The target is GpW, a protein from Alphaproteobacteria, and the sequence used here may be just one domain of it. The site of interest spans a helical surface and the tail at the C-terminal end of the chain.

Target sequence: MSISSIIQIGGEDVDINAPCDVVTALKKRLIAVASGSSELIIRMGGEEVTFSKANVTQLKSLIADYEGQCARANGKGRQGRSRRLRFI

The binder is a 119-residue nanobody, with three binding loops (CDR1, CDR2 and CDR3) on a supporting framework.

Starting design: EVQLVESGGGLVQPGGSLRLSCAASGFGLWLYDMSWVRQAPGKGLEWVSYISLTGSVINYADSVKGRFTISRDNSKNTLYLQMNSLRAEDTASYYCARDSPTTGELDVWGQGTLVTVSS

Folding the sequences together gives this model.
């Protein structure tokens, strides 16, 4: 049980030692940050980092770092899913 | 409006090559994980390839590994699938699809482009 490693990503508690969960939490917020509609605040202990449209490239770099960690930990690949064809 | 439009399909002989394009509009491709999915005549959907929004993770189905290459050009807002050493079993309609960051499911699909590999 790894309680001391909990950080907050946009108000969501995430275990930093679970890099695939970190990736998921960051990706949920990326679009709103990139569009300028909100900021992403990451809190770890007494420290706080804020991502906004102005530094969204740094957020993408963080995602890439944790994607690498996730891949090493689990070897996860994205698998396709069956879906109905959507007509527009 | 959010839209994906595939192109580049056609008739090709076994061993040939094709490059499929997927033009995205209404959203920035650089912000989304993307996939290619195919459906052979009379069969179900089969996931083919995936590229993460950062480009740091790329995956392929075993059936196409070593022959197909996924890529993207963010400046053109376009996703690509380079298909080499094509086989009859690659005959299918090919769809590009956008991954939802919140559900992990494919939430936007193109209309598809038909690839036929035949002698």
């Amino acid at each position: 049980m790894s309680i001391s490693s909990i950080i907050q990503i946009g108000g969501e508690d995430v275990d930093i030692n679970a890099p695939c969960d970190v990736v998921t939490a960051l990706k949920k917020r990326l679009i709103a940050v990139a569009s300028g509609s909100s900021e992403l605040i990451i809190r770890m202990g007494g420290e706080e980092v804020t991502f906004s449209k102005a530094n969204v490239t740094q957020l993408k770099s963080l995602i890439a770092d944790y994607e690498g960690q996730c891949a090493r930990a689990n070897g996860k690949g994205r698998q396709g899913r069956s879906r109905r064809l959507r007509f527009i | 409006e959010v839209q994906l439009v595939e192109s580049g399909g056609g008739l090709v002989q076994p061993g040939g090559s094709l490059r499929l394009s997927c033009a995205a509009s209404g959203f920035g491709l650089w912000l989304y994980d993307m996939s290619w999915v195919r459906q052979a005549p009379g069969k179900g959907l089969e996931w083919v390839s995936y590229i993460s929004l950062t480009g740091s993770v790329i995956n392929y189905a075993d059936s196409v590994k070593g022959r197909f290459t996924i890529s993207r050009d963010n400046s053109k807002n376009t996703l690509y699938l380079q298909m080499n050493s094509l086989r009859a079993e690659d005959t299918a309609s090919y769809y590009c699809a956008r991954d939802s960051p919140t559900t992990g499911e494919l939430d936007v699909w193109g209309q598809g482009t038909l690839v036929t590999v035949s002698s």

Residues are numbered sequentially along each chain, without an antibody numbering scheme. Every structure and outcome here is computed, with binding judged from models of the complex and never measured. At each step, a script makes one or more swaps in the current lead, the best design so far. The first lead is the starting design, which the models cannot place on the target with confidence.

## Step 1: two swaps in CDR2

The pair p.Tyr50Glu/p.Leu53Trp trades an aromatic ring for an acid and enlarges a hydrophobic side chain. With no reliable pose, neither original residue has known contacts.

With these swaps, the binder is predicted to hold the target less firmly. The variant has no trustworthy placement either, so contacts cannot explain the loss. The starting design stays in front.

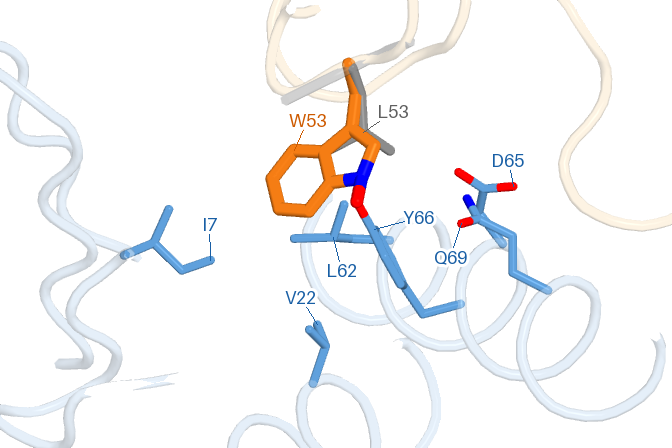
p.Leu53Trp near target Leu62, Asp65 and Tyr66, with the old binder laid onto the new pose, the old side chain in gray, the new one in orange and target residues in blue. Each close-up shows one of several predicted models, with close polar atoms joined by dashes; the text follows the consensus of the predictions, so the two can differ.

## Step 2: positions 56 and 102

Next, p.Ser56Ala/p.Thr102Glu removes a hydroxyl from CDR2 and adds a negative charge to CDR3. Again, the old residues have no assignable partners.

Where these swaps are made, predicted affinity climbs, and both are carried forward. A pose now emerges, with binder Ala56 resting against target Ala64 and binder Glu102 just grazing target Lys28. A methyl group suits a small nonpolar neighbor, and an acid may benefit from a nearby lysine, but either swap could be responsible.

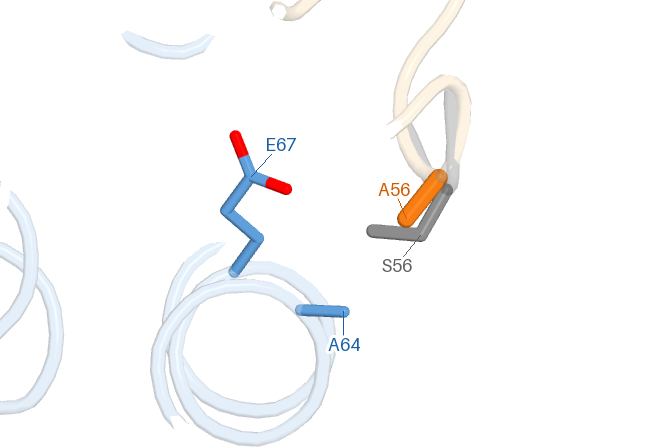
p.Ser56Ala, shown with target Ala64 and Glu67.

## Step 3: position 105

In CDR3, p.Glu105Leu puts a hydrophobic side chain in place of an acid that has no consistent contact with the target.

Carrying this swap, the binder is expected to attach with about equal firmness, so the current lead stands. Leu105 only brushes target Leu85 and Arg86. As the pose shifts, binder Trp30 meets target Val56, and binder Trp47 meets target Arg83 and Phe87, yet these added contacts bring no clear predicted benefit.

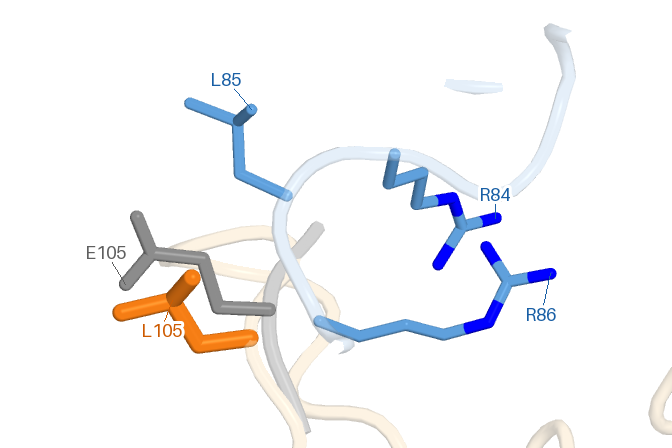
p.Glu105Leu beside target Arg84, Leu85 and Arg86.

## Step 4: positions 55 and 99

The swaps p.Gly55Asn/p.Asp99His add a polar side chain to CDR2 and remove a negative charge from CDR3. Neither old residue touches the target steadily.

The predicted verdict is a probable improvement, and both swaps join the lead. Neither new residue makes steady contact in this comparison. Instead the pose moves, pressing binder Glu102 against target Lys28 and drawing binder Pro101 off target Lys27. An indirect effect on loop shape is plausible, though the contacts do not settle it.

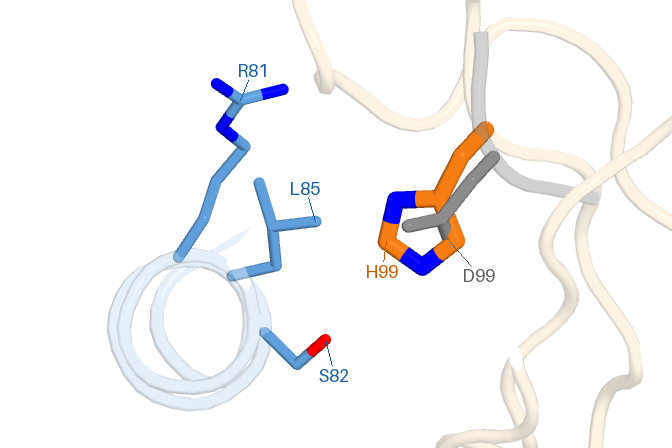
p.Asp99His, with target Arg81, Ser82 and Leu85.

## Step 5: position 30

In CDR1, p.Trp30Asp replaces a large aromatic with a short acid. The tryptophan lies against target Ala34, Val56 and Lys60, and its backbone forms a hydrogen bond to that lysine.

With the aspartate, the binder holds the target more firmly in the models, and this becomes the current lead. Asp30 forms a salt bridge, a pairing of opposite charges, with target Lys60. The pose adjusts so that binder Pro101 regains target Lys27, while binder Leu53 leaves target Lys60. Matching the lysine's charge appears to be worth more than covering it with a ring.

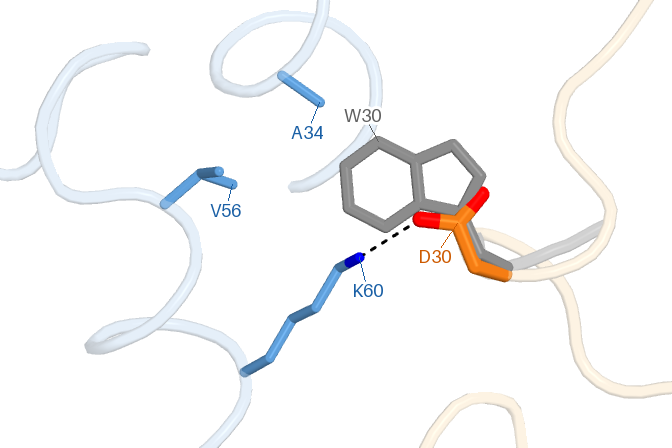
p.Trp30Asp among target Ala34, Val56 and Lys60.

## Step 6: positions 104 and 106

Both halves of p.Gly104Trp/p.Leu106Val sit in CDR3, by the target's tail. Binder Gly104 skims target Phe87, while binder Leu106 leans on it and shares a backbone-to-backbone hydrogen bond with it.

Where this pair is introduced, computed affinity slips, and the lead is unchanged. Trp104 reaches target Arg81, and both Val106 and the binder's framework Trp109 touch target Phe87, but the backbone hydrogen bond is gone. That loss might matter, as might putting a bulky ring in place of a flexible glycine.

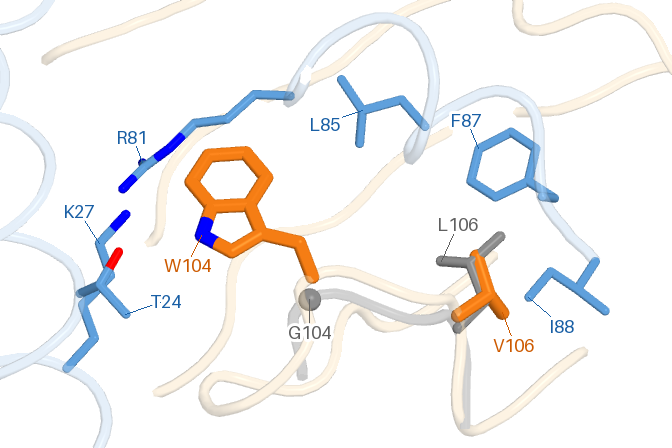
p.Gly104Trp/p.Leu106Val, with target residues including Arg81, Leu85, Phe87 and Ile88.

## Step 7: positions 52 and 56

The pair p.Ser52Arg/p.Ala56Glu brings longer, charged side chains into CDR2. Binder Ser52 hydrogen-bonds to target Glu67, and binder Ala56 sits against target Ala64.

Carrying both, the binder is predicted to attach far less firmly, and the variant is dropped. No dependable pose remains. Arginine might seem a natural partner for target Glu67, but it may be too long for a space that fits serine. The new glutamate could also crowd target Ala64 or repel target Glu67.

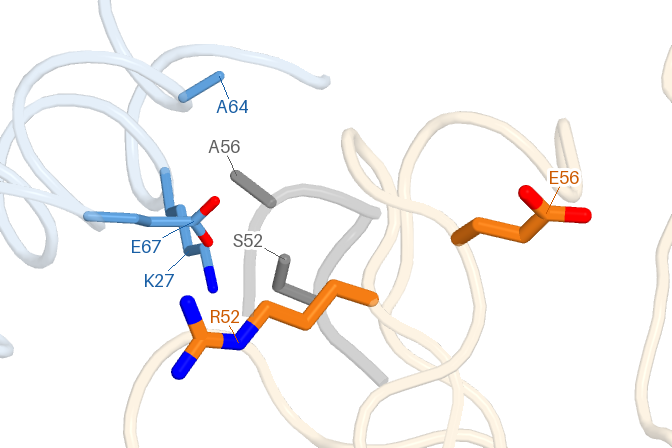
p.Ser52Arg/p.Ala56Glu, shown with target Lys27, Ala64 and Glu67.

## Step 8: positions 50 and 54

Also in CDR2, p.Tyr50Val/p.Thr54Ile removes a hydroxyl at each position. Binder Tyr50 lightly touches target Lys27 and Arg84. Binder Thr54 nestles against target Ile63 and Ala64 and hydrogen-bonds to target Glu67.

The models point to a severe impairment, so neither swap is kept. The binder can no longer be placed reliably. Isoleucine's side chain cannot donate a hydrogen bond, which is a plausible cause, although losing the tyrosine ring may contribute too.

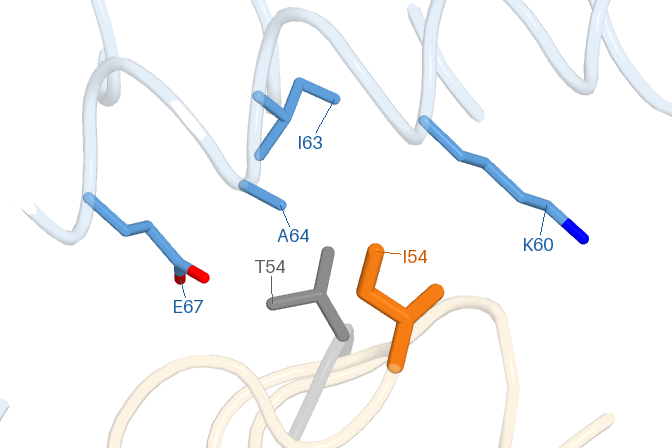
p.Thr54Ile beside target Lys60, Ile63, Ala64 and Glu67.

## Step 9: positions 105 and 106

In CDR3, p.Glu105Asp/p.Leu106Tyr shortens an acid and makes its neighbor aromatic. In the current lead, both old residues rest on target Phe87, and Leu106 also has its backbone hydrogen bond there.

With these swaps, the modelled binder holds the target about as firmly, and the lead stays. Asp105 has no steady contact, while Tyr106 lies against target Phe87 without the hydrogen bond. The ring may make up for what is lost, or those contacts may simply count for little.

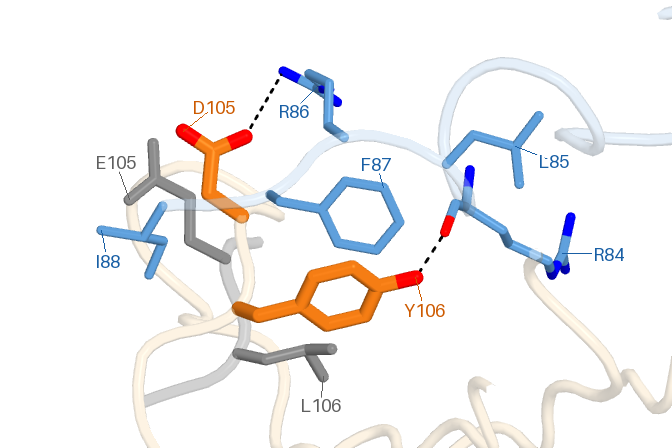
p.Glu105Asp/p.Leu106Tyr along the target's tail, from Arg84 to Ile88.

## Step 10: position 54

The single swap p.Thr54Ser removes a methyl group from CDR2 and keeps the hydroxyl. The threonine contacts target Ile63 and Ala64 and hydrogen-bonds to target Glu67.

Where this swap is made, predicted affinity falls, so threonine stays. Ser54 keeps the hydrogen bond and the contact with target Ala64, but it loses target Ile63 and the pose shifts. The hydroxyl alone seems insufficient: threonine's methyl probably adds useful hydrophobic contact with the helix.

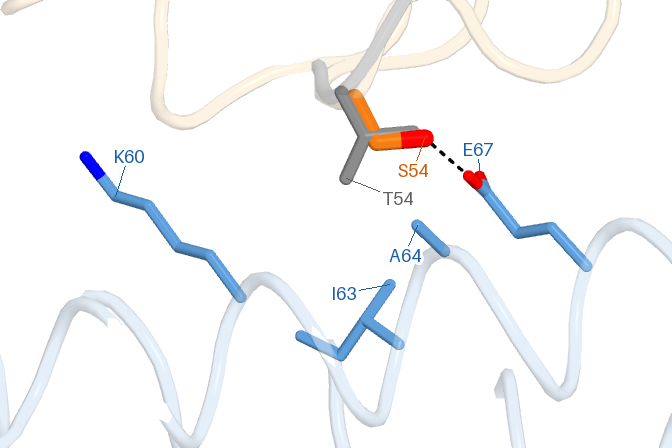
p.Thr54Ser, with target Lys60, Ile63, Ala64 and Glu67.

## Step 11: positions 32 and 50

The pair p.Tyr32Asp/p.Tyr50Phe changes a tyrosine in each of CDR1 and CDR2. Binder Tyr32 lies on target Ile31, and binder Tyr50 grazes target Lys27 and Arg84.

Carrying these swaps, the binder is expected to attach much less firmly, and both are discarded. Asp32 hardly reaches target Ile31, Phe50 has no steady partner, and binder Pro101 loses target Lys27. A short acid is a poor match for isoleucine, which makes position 32 the likelier culprit, though the missing hydroxyl at position 50 cannot be excluded.

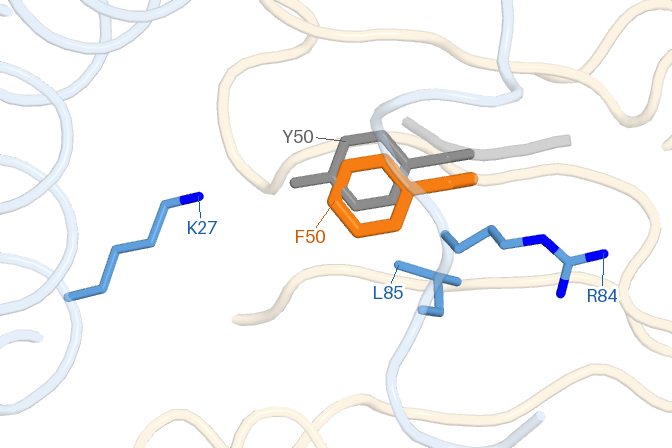
p.Tyr50Phe near target Lys27, Arg84 and Leu85.

## Step 12: position 106

In CDR3, p.Leu106Ile moves the side chain's branch closer to the backbone. The leucine rests on target Phe87 and makes the backbone hydrogen bond with it.

The prediction is a probable wash, and leucine is retained. The pose shifts, leaving Ile106 with no steady target contact at all. This suggests that the hydrogen bond is dispensable, and that its loss alone is unlikely to explain step 6.

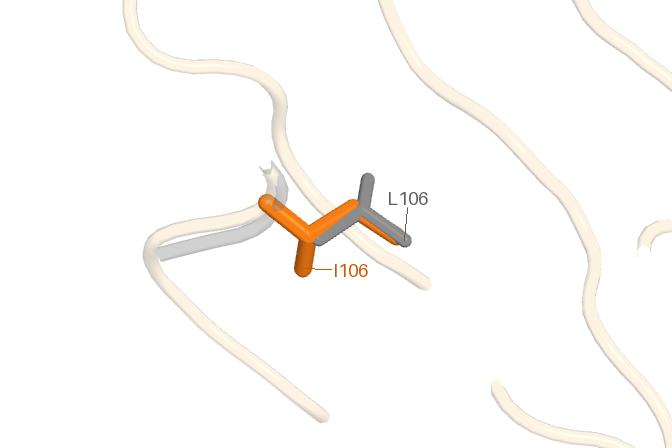
p.Leu106Ile, with the old binder laid onto the new pose and no target residue close enough to draw.

## Step 13: positions 31 and 58

The swaps p.Leu31Gln/p.Ile58Val make a CDR1 residue polar and trim one in CDR2. Binder Leu31 sits in a hydrophobic patch formed by target Leu30, Ile31 and Ala34, whereas binder Ile58 has no consistent contact.

With this pair, the binder is predicted to hold the target far less firmly, so the lead stands. The models no longer give a credible pose. Putting a polar amide into that greasy patch is the more obvious explanation, but an indirect effect from position 58 remains possible.

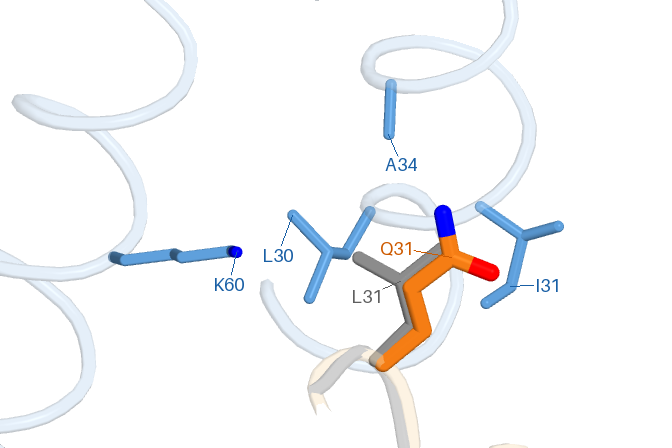
p.Leu31Gln, with the variant laid onto the earlier design's pose beside target Leu30, Ile31, Ala34 and Lys60.

## Step 14: position 30

In CDR1, p.Asp30Phe exchanges an acid for an aromatic ring. The aspartate forms the salt bridge with target Lys60.

Where this swap is made, computed affinity drops sharply, and aspartate stays. Phe30 offers target Lys60 only a backbone hydrogen bond, the pose shifts, and binder Pro101 comes off target Lys27. Both tryptophan and phenylalanine fare worse than aspartate in single swaps, which supports the idea that charge pairing matters here.

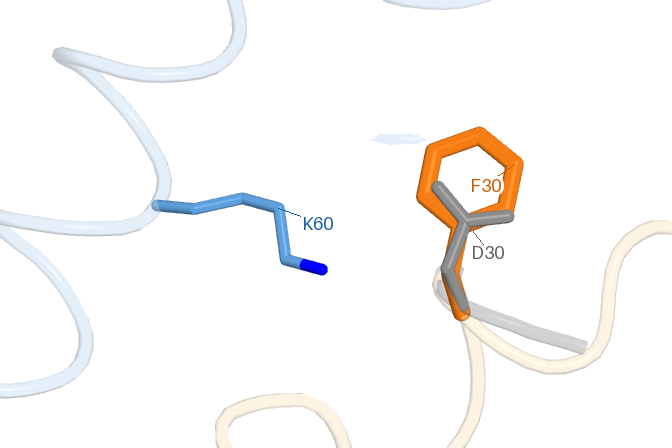
p.Asp30Phe next to target Lys60.

## Step 15: positions 31 and 58

The pair p.Leu31Phe/p.Ile58Leu keeps both positions hydrophobic while changing their shapes. Binder Leu31 contacts target Leu30, Ile31 and Ala34, and binder Ile58 has no steady partner.

Carrying these swaps, the binder attaches less firmly in the models, so neither is adopted. Phe31 keeps target Leu30 and Ala34 but trades target Ile31 for Lys60, while Leu58 still makes no steady contact. The loss is milder than in step 13, consistent with a patch that prefers a hydrophobic partner and fits leucine best. Position 58 changes both times, however, so this remains an inference.

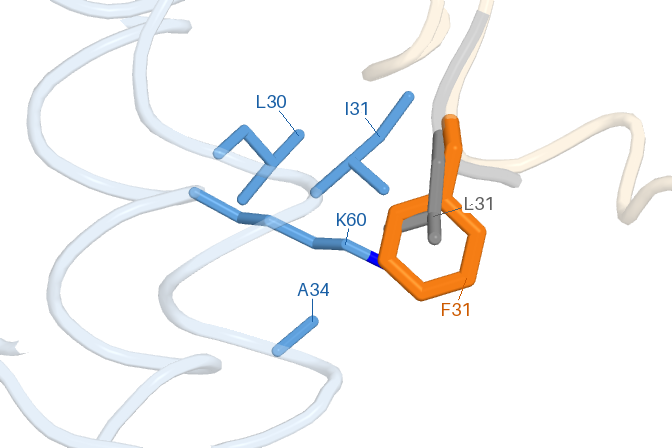
p.Leu31Phe among target Leu30, Ile31, Ala34 and Lys60.

## Step 16: positions 52 and 104

The swaps p.Ser52His/p.Gly104Tyr put rings at small positions in CDR2 and CDR3. Binder Ser52 hydrogen-bonds to target Glu67, and binder Gly104 just brushes target Phe87.

The predicted result is a major impairment, and the variant is set aside. It has no reliable pose. Both variants that enlarge position 52 lose their placement, whereas the one with tryptophan at position 104 keeps it. That hints at crowding around position 52, although neither position is changed alone.

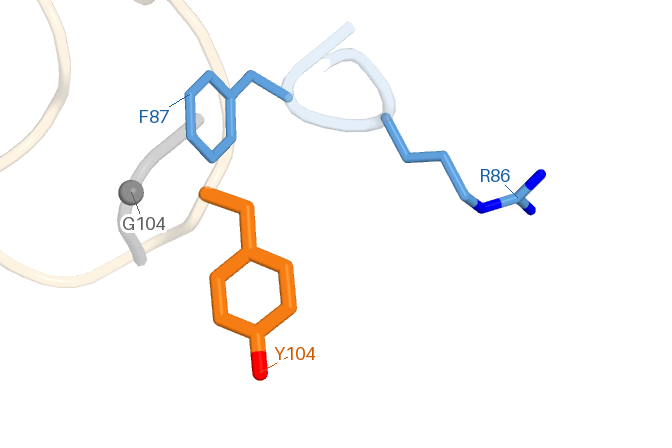
p.Gly104Tyr, with the variant laid onto the earlier design's pose near target Arg86 and Phe87.

## Step 17: positions 32 and 53

The pair p.Tyr32Arg/p.Leu53Lys adds positive charges to CDR1 and CDR2. Binder Tyr32 rests on target Ile31, and binder Leu53 on target Lys27 and Leu30.

With these swaps, the binder is predicted to hold the target much less firmly, and the lead is unchanged. The variant adopts a different pose in which neither new residue makes steady contact. Both swaps give up hydrophobic contact, and the new charges may also be repelled by target Lys27 and neighboring lysines.

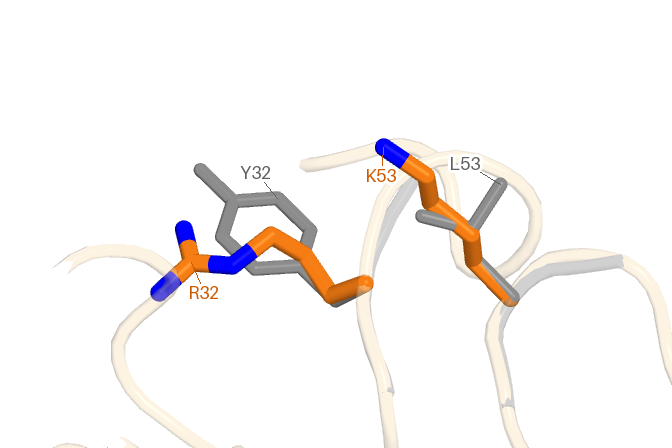
p.Tyr32Arg/p.Leu53Lys, with the old binder laid onto the new pose and no target residue near enough to draw.

## The best design and what the target wants

The best design overall is the one from step 5, carrying p.Trp30Asp/p.Gly55Asn/p.Ser56Ala/p.Asp99His/p.Thr102Glu. It is predicted to bind far better than the starting design, and its modelled interface is a confident one.

Final design: EVQLVESGGGLVQPGGSLRLSCAASGFGLDLYDMSWVRQAPGKGLEWVSYISLTNAVINYADSVKGRFTISRDNSKNTLYLQMNSLRAEDTASYYCARHSPETGELDVWGQGTLVTVSS

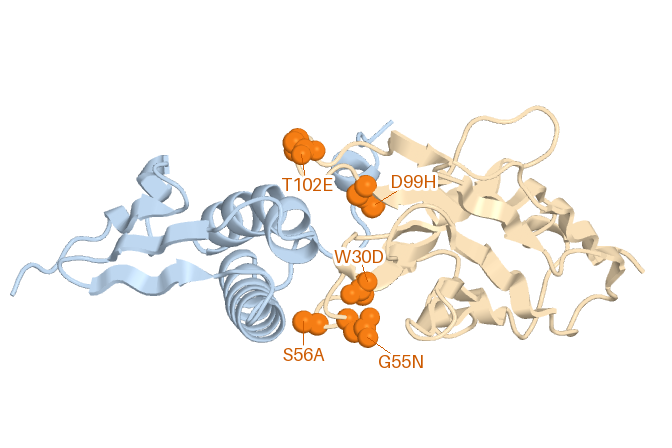
The whole final complex, with the target in pale blue, the binder in pale orange and the side chains that differ from the start as orange spheres.

In CDR1, the predictions favor an acid at position 30 to pair with target Lys60, the preference best supported by single swaps. Beside it, they favor hydrophobic cover for target Leu30, Ile31 and Ala34, supplied by binder Leu31 and Tyr32. Binder Asp33 forms a salt bridge with target Lys27, although it also lies near the like-charged target Glu67 and is never varied.

In CDR2, the predictions favor compact side chains. Binder Ser52 and Thr54 hydrogen-bond to target Glu67, with threonine also reaching target Ile63, and binder Ala56 fits against target Ala64. Binder Leu53 covers target Lys27 and Leu30. Tyr50 touches the target only lightly, but every variant replacing it, always alongside another swap, is predicted to be weaker.

The target's tail appears less demanding. In the final model, binder His99, Glu105 and Leu106 gather around target Phe87, while the framework's Leu45, Trp47 and Trp109 cover target Leu85 and Ile88. Positions 105 and 106 accept several substitutions with little predicted change.

The predictions argue against an aromatic at position 30 and against trimming Thr54. More tentatively, since the evidence comes from paired swaps, they disfavor bulk at positions 52, 56 and 104, and polar or charged replacements at 31, 32 and 53. Overall, they favor a binder that meets the target's helices with well-fitting hydrophobic side chains, offers small hydroxyl-bearing residues to target Glu67 and pairs an acid with target Lys60.